User: How can an antibody grip a site where hydrophobic strands lie between a partly polar helix and a loop carrying both charges? The target is a HotDog ACOT-type domain-containing protein from unclassified Candidatus Eisenbacteria.

Target: MSADTPQQGHRVADSVTQMSQLVLPHEANVHGSVLGGTVMHWIDLAAAVTANRHCRRPVVTAAIDEMSFEAPIQVGQLALLCGRITLVDRSSMEIRVDVESEDLLSGERRHTSTAFVTFVALDTETGRPTPVPPLILETEEERAENARAQERRRLRLERRQAAKQRASTEARRRAPA

Starting Fv: VH: EVQLQQSGAELVKAGASVKLSCPASGLRLTAYIAHWVKQRPEQGLEWIGRIIQGFNHTKFDPKFQGKATITADTSSNTAYLQLSSLTSEDTAVYYCARQITLNDLYWGQGTTLTVSS VL: DIQMTQSSSSFSVSLGDRVTITCKATEDLEKYLAWYQQKPGSAPRLLISGASTLQTGVPSRFSGSGSGKDYTLSITSLQTEDVATYYCQQLYSAPWTFGGGTKLEIK

Predicted complex (target, then binder):
Amino acid sequence: MSADTPQQGHRVADSVTQMSQLVLPHEANVHGSVLGGTVMHWIDLAAAVTANRHCRRPVVTAAIDEMSFEAPIQVGQLALLCGRITLVDRSSMEIRVDVESEDLLSGERRHTSTAFVTFVALDTETGRPTPVPPLILETEEERAENARAQERRRLRLERRQAAKQRASTEARRRAPA
Amino acid sequence: EVQLQQSGAELVKAGASVKLSCPASGLRLTAYIAHWVKQRPEQGLEWIGRIIQGFNHTKFDPKFQGKATITADTSSNTAYLQLSSLTSEDTAVYYCARQITLNDLYWGQGTTLTVSS
Amino acid sequence: DIQMTQSSSSFSVSLGDRVTITCKATEDLEKYLAWYQQKPGSAPRLLISGASTLQTGVPSRFSGSGSGKDYTLSITSLQTEDVATYYCQQLYSAPWTFGGGTKLEIK
Repeated sequence: MSADTPQQGHRVADSVTQMSQLVLPHEANVHGSVLGGTVMHWIDLAAAVTANRHCRRPVVTAAIDEMSFEAPIQVGQLALLCGRITLVDRSSMEIRVDVESEDLLSGERRHTSTAFVTFVALDTETGRPTPVPPLILETEEERAENARAQERRRLRLERRQAAKQRASTEARRRAPA
Repeated sequence: EVQLQQSGAELVKAGASVKLSCPASGLRLTAYIAHWVKQRPEQGLEWIGRIIQGFNHTKFDPKFQGKATITADTSSNTAYLQLSSLTSEDTAVYYCARQITLNDLYWGQGTTLTVSS
Repeated sequence: DIQMTQSSSSFSVSLGDRVTITCKATEDLEKYLAWYQQKPGSAPRLLISGASTLQTGVPSRFSGSGSGKDYTLSITSLQTEDVATYYCQQLYSAPWTFGGGTKLEIK
């Protein structure tokens, strides 16, 4: 049995990751709203932990799908991040990260963003992609999310293939006559 | 877009140690592979080693075992190369390179190290 | 360790030439190979990853091919800005060694 071959699948629930971040003044713009780049870093961190918990291998970020920032997070609020795996491929994992803000005095929470991050698991010795455990889907909600994730992956692959085709065609057509 | 701005040129005496830095700007990722590469004047490229940042896993070319130490600091998005017991053979340009995906590698501008007697 | 051999240390070339640079590994790389361009005073620039994948912003006159132990970088119509030193690097297993480089020089 290869050391790189996982023996069994893991449930979505097994790797769910929750993080809390208090928003500090240096992390915000002059209006007191947290910088988008800071939120993206927190999203990447939550997603990386989630991916690692699923595969127990080092991971690298392969893609971050941008999304609308629906509400700002203010200095003095908590940013609450929840990461969960939506799709596993041979060596890759897509993680959904939901971000909420929480007012510390009232406890009021507001959804602020959702992001999708794709990671590739690596073999420590070679640095090459390594297989990850299959994903076990337990609920209808998880199955529905997985179906949407498969569509997101399909569209990403089609766009990459189309870009390669255009680059190759342009090279032929633009070669000196 | 990721940009790597390596620390400035160093003039260091033989026998000393030096620590070179490679802070990144742009998208700040938690887990990545950072490589260090040596190029002596008018010579080819030599891979020194790499770190899988976030997991602190390092690998080195055997030629640099005991000479080089590679570390990373996630909070500052910075990779480091420390070279010990410097000799004239260590005079070179040192490049950092950050592997974002399996197929994407971004290079810093290089740091020139000069080791004086 | 995997050793990488580039067939020539230099080529004399003319503008408009088709140039082919080869790289041979001591082991099967499964296409875990990259090509770099380096101009004097500058950092290397990644041209091709995964043996054949052209990087964004790299002119389409560059192409890569090969499998197993043998890999090729081609330039179909050499331009003045292509005069540089070209390196291959295997990314199959550590240490991730480079080839010795191939310098293109104008005749």

Advisor: It has to cover nonpolar surface while finding partners for the polar groups it buries. Initially, heavy-chain T30 hydrogen-bonds to target D44, heavy-chain I52 and F55 rest on target P58, and heavy-chain K59 forms a salt bridge with target E125. Numbering is sequential along each chain. All structures and outcomes here are computed predictions, with no experiment behind them.

User: What does heavy-chain A31M with light-chain L91Y do in the first round?

Advisor: The pair is predicted to stabilize the complex and becomes the template, the design carried forward. Heavy-chain A31 has no steady contact, whereas methionine reaches target A48, V59 and F119 and shares a backbone hydrogen bond with T61. Light-chain Y91 has no lasting partner. Filling a hydrophobic recess plausibly helps, though neither substitution is tested alone.

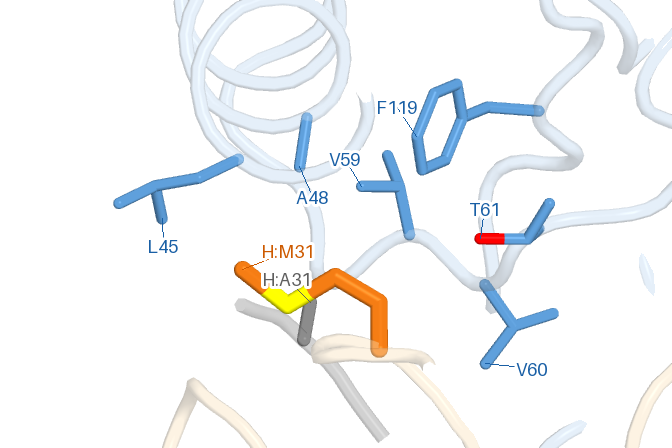
Heavy-chain A31M, with the old side chain gray, the new one orange, and target residues including A48, V59 and F119 blue. Each close-up shows one of several predicted models, with close polar atoms joined by dashes; the text counts only contacts that most of the models share.

User: What about heavy-chain L27I/L29Y?

Advisor: This is predicted to be neutral, so the template stays. Heavy-chain position 27 gives up target I64, while the new tyrosine picks it up and keeps target T61, which suggests an even trade.

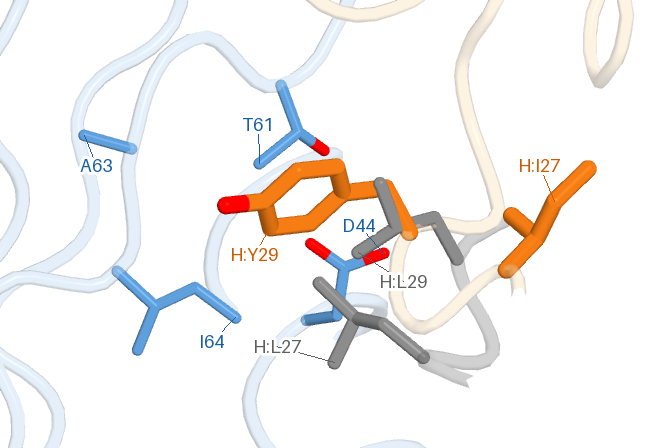
Heavy-chain L27I/L29Y near target T61 and I64.

User: And heavy-chain R50P/I52Q/T101V?

Advisor: These substitutions are predicted to destabilize the complex greatly. In the template, the arginine hydrogen-bonds to the backbone of target T124, the isoleucine meets target P58 and the threonine meets target A62. The variant cannot be placed reliably, so the cause is uncertain, although proline cannot donate that hydrogen bond and may distort its strand.

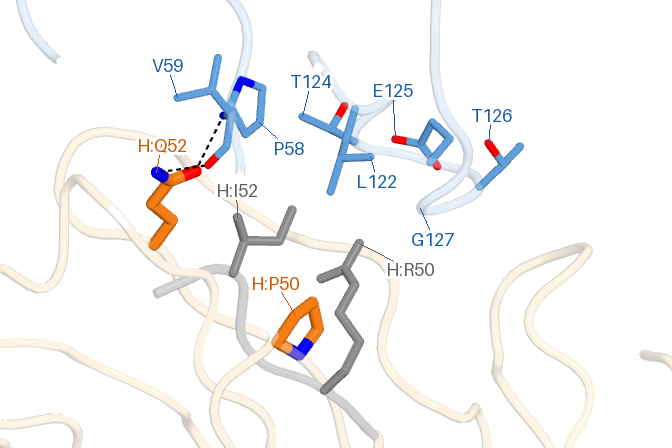
Heavy-chain R50P/I52Q near target P58, L122 and T124.

User: How does heavy-chain R28F/N103D with light-chain Y32W fare?

Advisor: It is predicted to be beneficial, and all three substitutions join the template. Heavy-chain R28 only grazes target H41, whereas phenylalanine lies against target G37, where the absence of a side chain may leave room for a flat ring. Heavy-chain D103 has no steady contact, and light-chain W32 merely brushes target R128. Light-chain Y92 also recovers a backbone hydrogen bond to target R128, so the credit cannot be assigned.

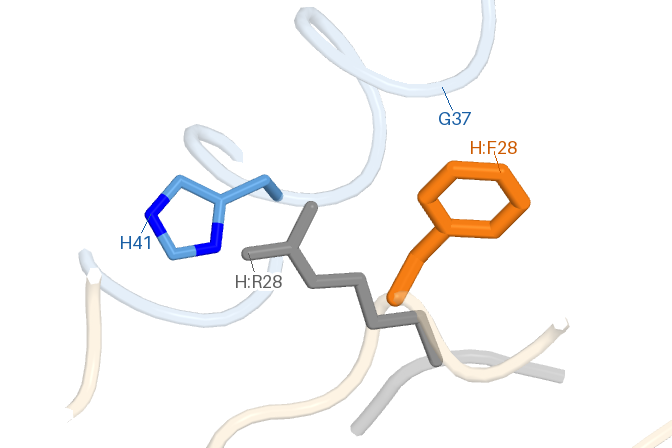
Heavy-chain R28F beside target G37 and H41.

User: What follows from heavy-chain L102Y with light-chain T53N/S93N?

Advisor: The set is predicted to be deleterious. Heavy-chain L102 sits among target V60, V120 and L122, but tyrosine lies against target R128 and P129 instead. Light-chain N93 trades serine's packing on target T126 and R128 for a hydrogen bond to R128, and light-chain position 53 stays out of contact. Vacating the hydrophobic patch may outweigh the new bond.

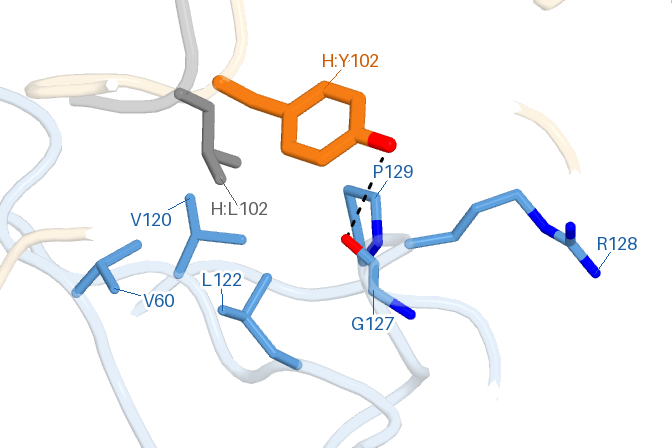
Heavy-chain L102Y amid target V60, V120, L122, R128 and P129.

User: What happens with heavy-chain Q99N/D104S?

Advisor: This round is predicted to destabilize the complex severely. Neither position steadily touches the target before or after, yet heavy-chain L102 loses target V60 and L122. The original residues may support the shape of CDR-H3.

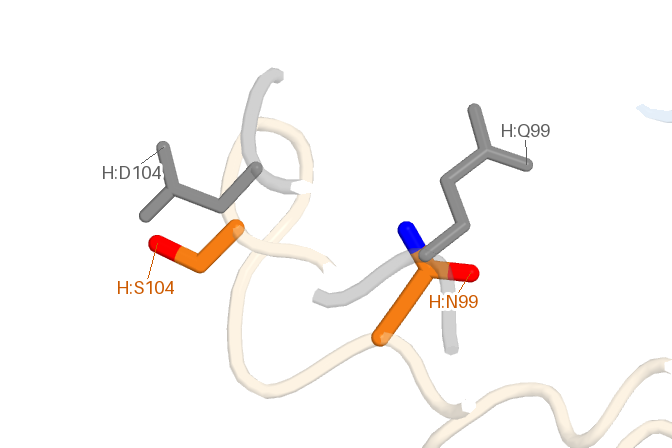
Heavy-chain Q99N/D104S, with no target residue close enough to draw.

User: And heavy-chain F55Y/L102Y?

Advisor: A strongly deleterious effect is predicted. Heavy-chain F55 lies against target N52, P58 and V59, and tyrosine there forms hydrogen bonds to N52 and the V59 backbone. Heavy-chain Y102 gains a backbone hydrogen bond with target T61 but abandons leucine's hydrophobic partners. The added polar bonds apparently fail to repay the lost packing.

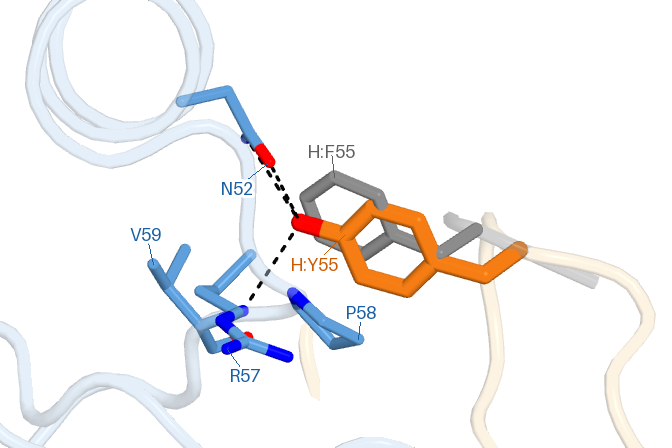
Heavy-chain F55Y beside target N52, P58 and V59.

User: Suppose heavy-chain F55Y comes with light-chain S93N?

Advisor: Together they are predicted to destabilize the complex. The tyrosine makes the same hydrogen bonds, while light-chain N93 keeps target T126 but loses R128. A hydroxyl must shed water to enter an interface, so its bonds may bring little net gain.

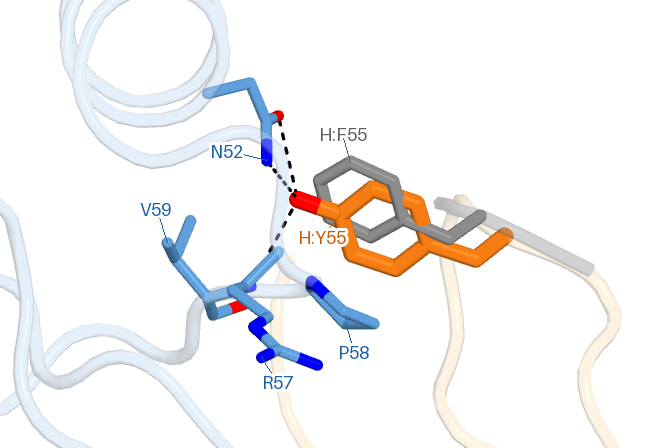
Heavy-chain F55Y with target N52, R57, P58 and V59.

User: What of heavy-chain Y32N/F55Y with light-chain A94F?

Advisor: The prediction is neutral, leaving the template unchanged. Heavy-chain position 32 loses a faint touch on target V60, and heavy-chain Y55 bonds as before. Light-chain F94 exchanges alanine's backbone hydrogen bond with target T126 for packing along E125, T126 and G127. Gains and losses may cancel.

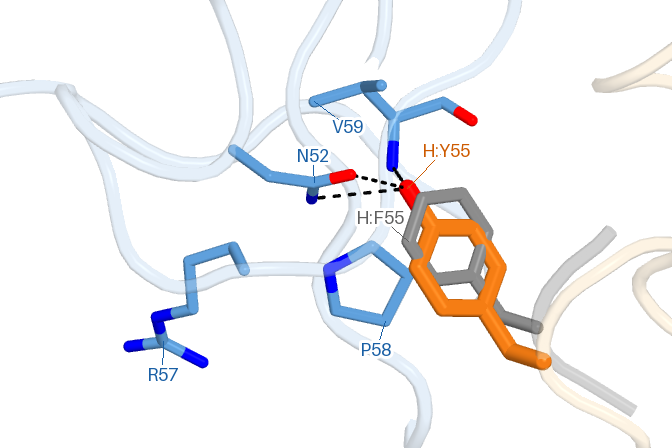
Heavy-chain F55Y facing target N52 and V59.

User: How about heavy-chain F55Y/L102Y with light-chain W96R?

Advisor: That combination is predicted to be deleterious. Heavy-chain Y55 repeats its bonds, and heavy-chain Y102 keeps target V60 and L122 but not V120. Light-chain R96 skims target G127, where tryptophan has no steady contact. The antibody shifts and heavy-chain M31 loses target V60 and F119, so the cost may be spread across the interface.

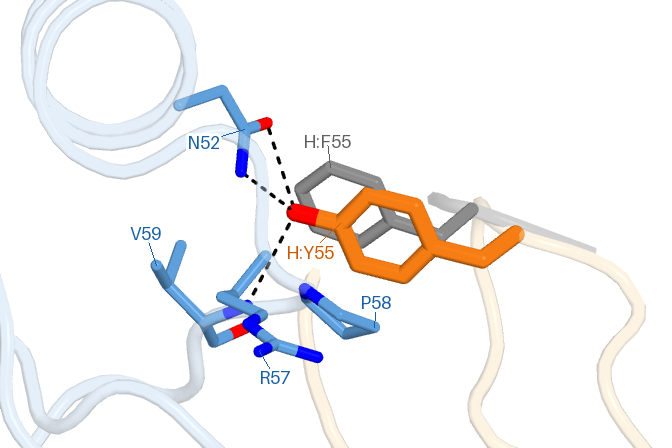
Heavy-chain F55Y near target N52, R57 and P58.

User: What does heavy-chain R50I/T101I with light-chain Y92L give?

Advisor: It is predicted to be highly deleterious. The replaced residues contact target T124, A62 and R128 respectively, and no dependable arrangement emerges to show what takes their place. Both rounds altering heavy-chain R50 and T101 end this way, hinting that at least one of them matters.

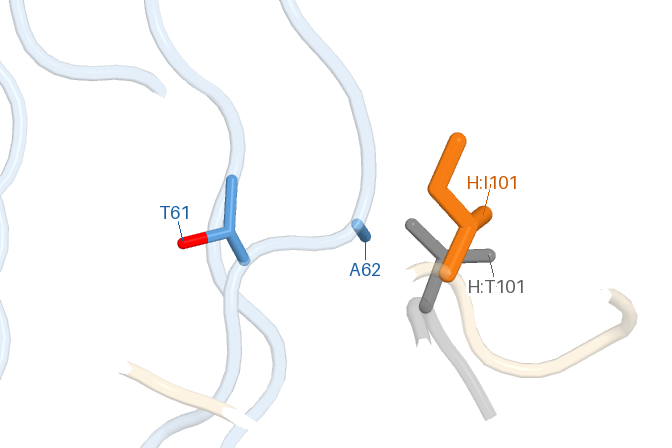
Heavy-chain T101I beside target T61 and A62.

User: And heavy-chain L102Y with just light-chain W96R?

Advisor: The pair is predicted to destabilize the complex markedly. The tyrosine touches target L122 and P129 but loses V60 and V120, while the arginine hardly reaches target G127. The antibody shifts in both variants carrying light-chain W96R, so tryptophan may help brace the binding loops.

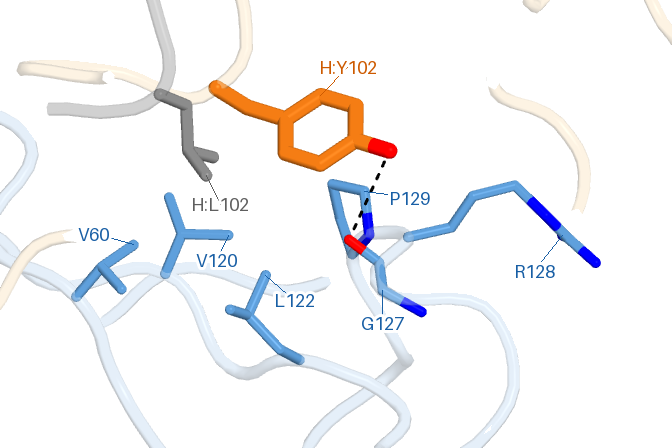
Heavy-chain L102Y near target V60, V120, L122 and P129.

User: What comes of heavy-chain L29H/M31K/H57S?

Advisor: These are predicted to be deleterious. Heavy-chain H29 loses leucine's contact with target D44, and heavy-chain S57 retains little of histidine's contact with target T124. Heavy-chain K31 still reaches target A48 and F119 but lacks the backbone bond to T61. Placing a charge in that nonpolar recess is a plausible cost.

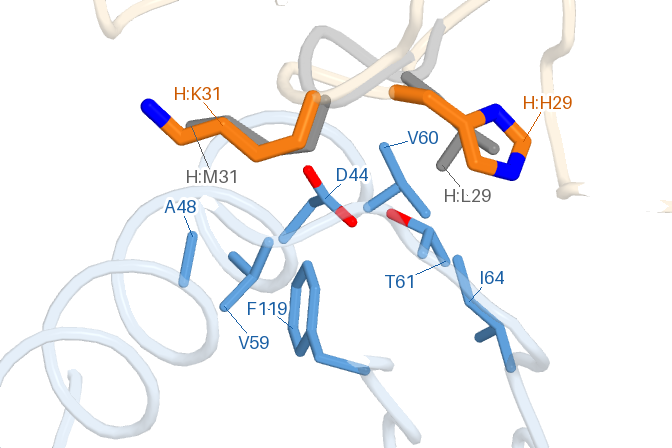
Heavy-chain L29H/M31K among target D44, A48, T61 and F119.

User: How does heavy-chain I52L/F55Y with light-chain S93N do?

Advisor: It is predicted to destabilize the complex. Heavy-chain L52 keeps target P58 but loses L122, and heavy-chain L102 slips off target V60 and V120. Heavy-chain Y55 makes its usual hydrogen bonds and light-chain N93 bonds to target R128, seemingly without making up for the looser packing.

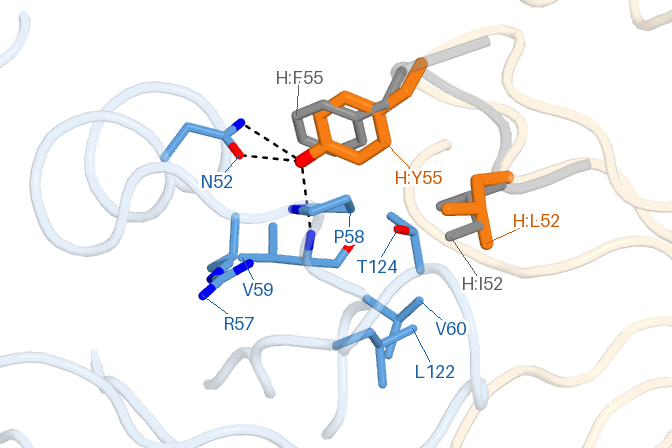
Heavy-chain I52L/F55Y near target N52, P58 and L122.

User: What about heavy-chain T30N with light-chain Y92Q?

Advisor: The effect is predicted to be strongly deleterious. Heavy-chain N30 keeps the bonds to target D44 and adds others to H41, which does not explain the decline. More likely contributors are light-chain Q92, which loses tyrosine's packing and backbone bond with target R128, and the withdrawal of heavy-chain L102 from target V60 and L122.

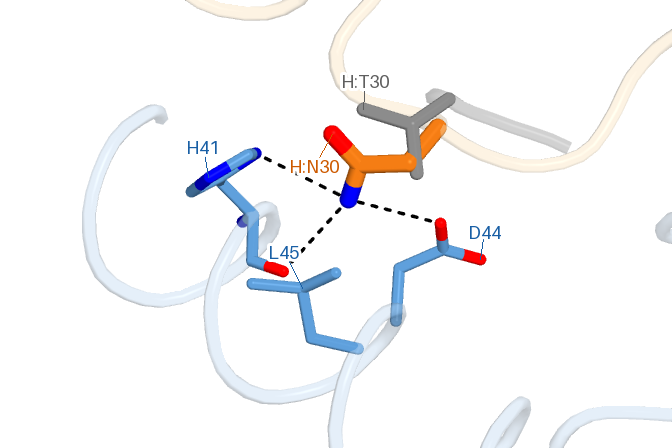
Heavy-chain T30N beside target H41, D44 and L45.

User: And heavy-chain F28Y/L102F with light-chain A94F?

Advisor: This round is predicted to be deleterious. Heavy-chain Y28 keeps target G37 and adds M40, while light-chain F94 again trades a backbone bond for packing. Heavy-chain F102 swaps target V60 for P129, suggesting that even a ring without a hydroxyl fits less well than leucine.

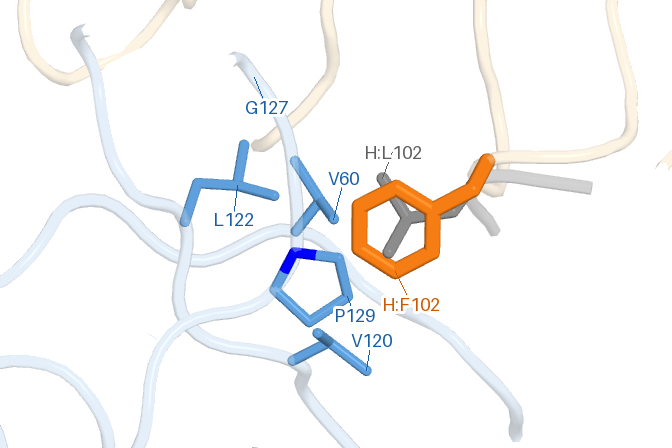
Heavy-chain L102F amid target V60, V120, L122 and P129.

User: Which design comes out best?

Advisor: The template with heavy-chain R28F/A31M/N103D and light-chain Y32W/L91Y. It is predicted to bind far better than the start, with moderate confidence in the modelled interface.

Final Fv: VH: EVQLQQSGAELVKAGASVKLSCPASGLFLTMYIAHWVKQRPEQGLEWIGRIIQGFNHTKFDPKFQGKATITADTSSNTAYLQLSSLTSEDTAVYYCARQITLDDLYWGQGTTLTVSS VL: DIQMTQSSSSFSVSLGDRVTITCKATEDLEKWLAWYQQKPGSAPRLLISGASTLQTGVPSRFSGSGSGKDYTLSITSLQTEDVATYYCQQYYSAPWTFGGGTKLEIK

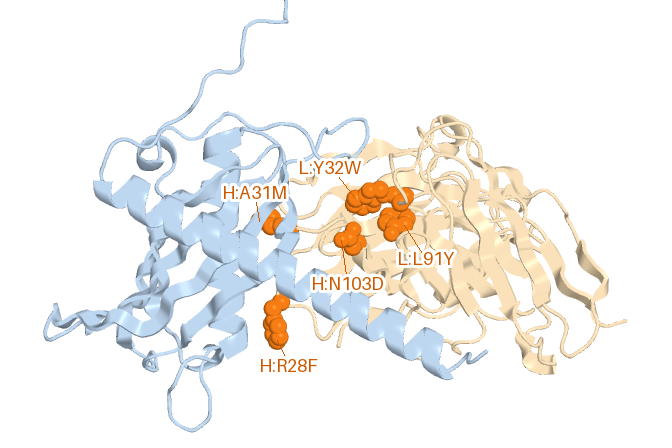
The final complex, with the target pale blue, the antibody pale orange and the substituted side chains as orange spheres.

User: What does this target want from a binder?

Advisor: The predictions favor aliphatic side chains at the center: heavy-chain M31 against target A48, V60 and F119, heavy-chain L102 against target V60, V120 and L122, and heavy-chain I52 against target P58 and L122. Rings suit the flanks, with heavy-chain F28 on target G37, heavy-chain F55 on target P58 and light-chain Y92 on target R128. Heavy-chain T30, R50 and K59 supply polar partners for target D44, T124 and E125 respectively.

Because the substitutions come in groups, individual effects remain inferences. Still, the predictions disfavor a ring at heavy-chain 102, a charge at heavy-chain 31 or light-chain 96, and asparagine at light-chain 93. They favor leaving the heavy-chain pairs R50 and T101, and Q99 and D104, intact, and keeping hydrophobic packing over exchanging it for extra hydrogen bonds.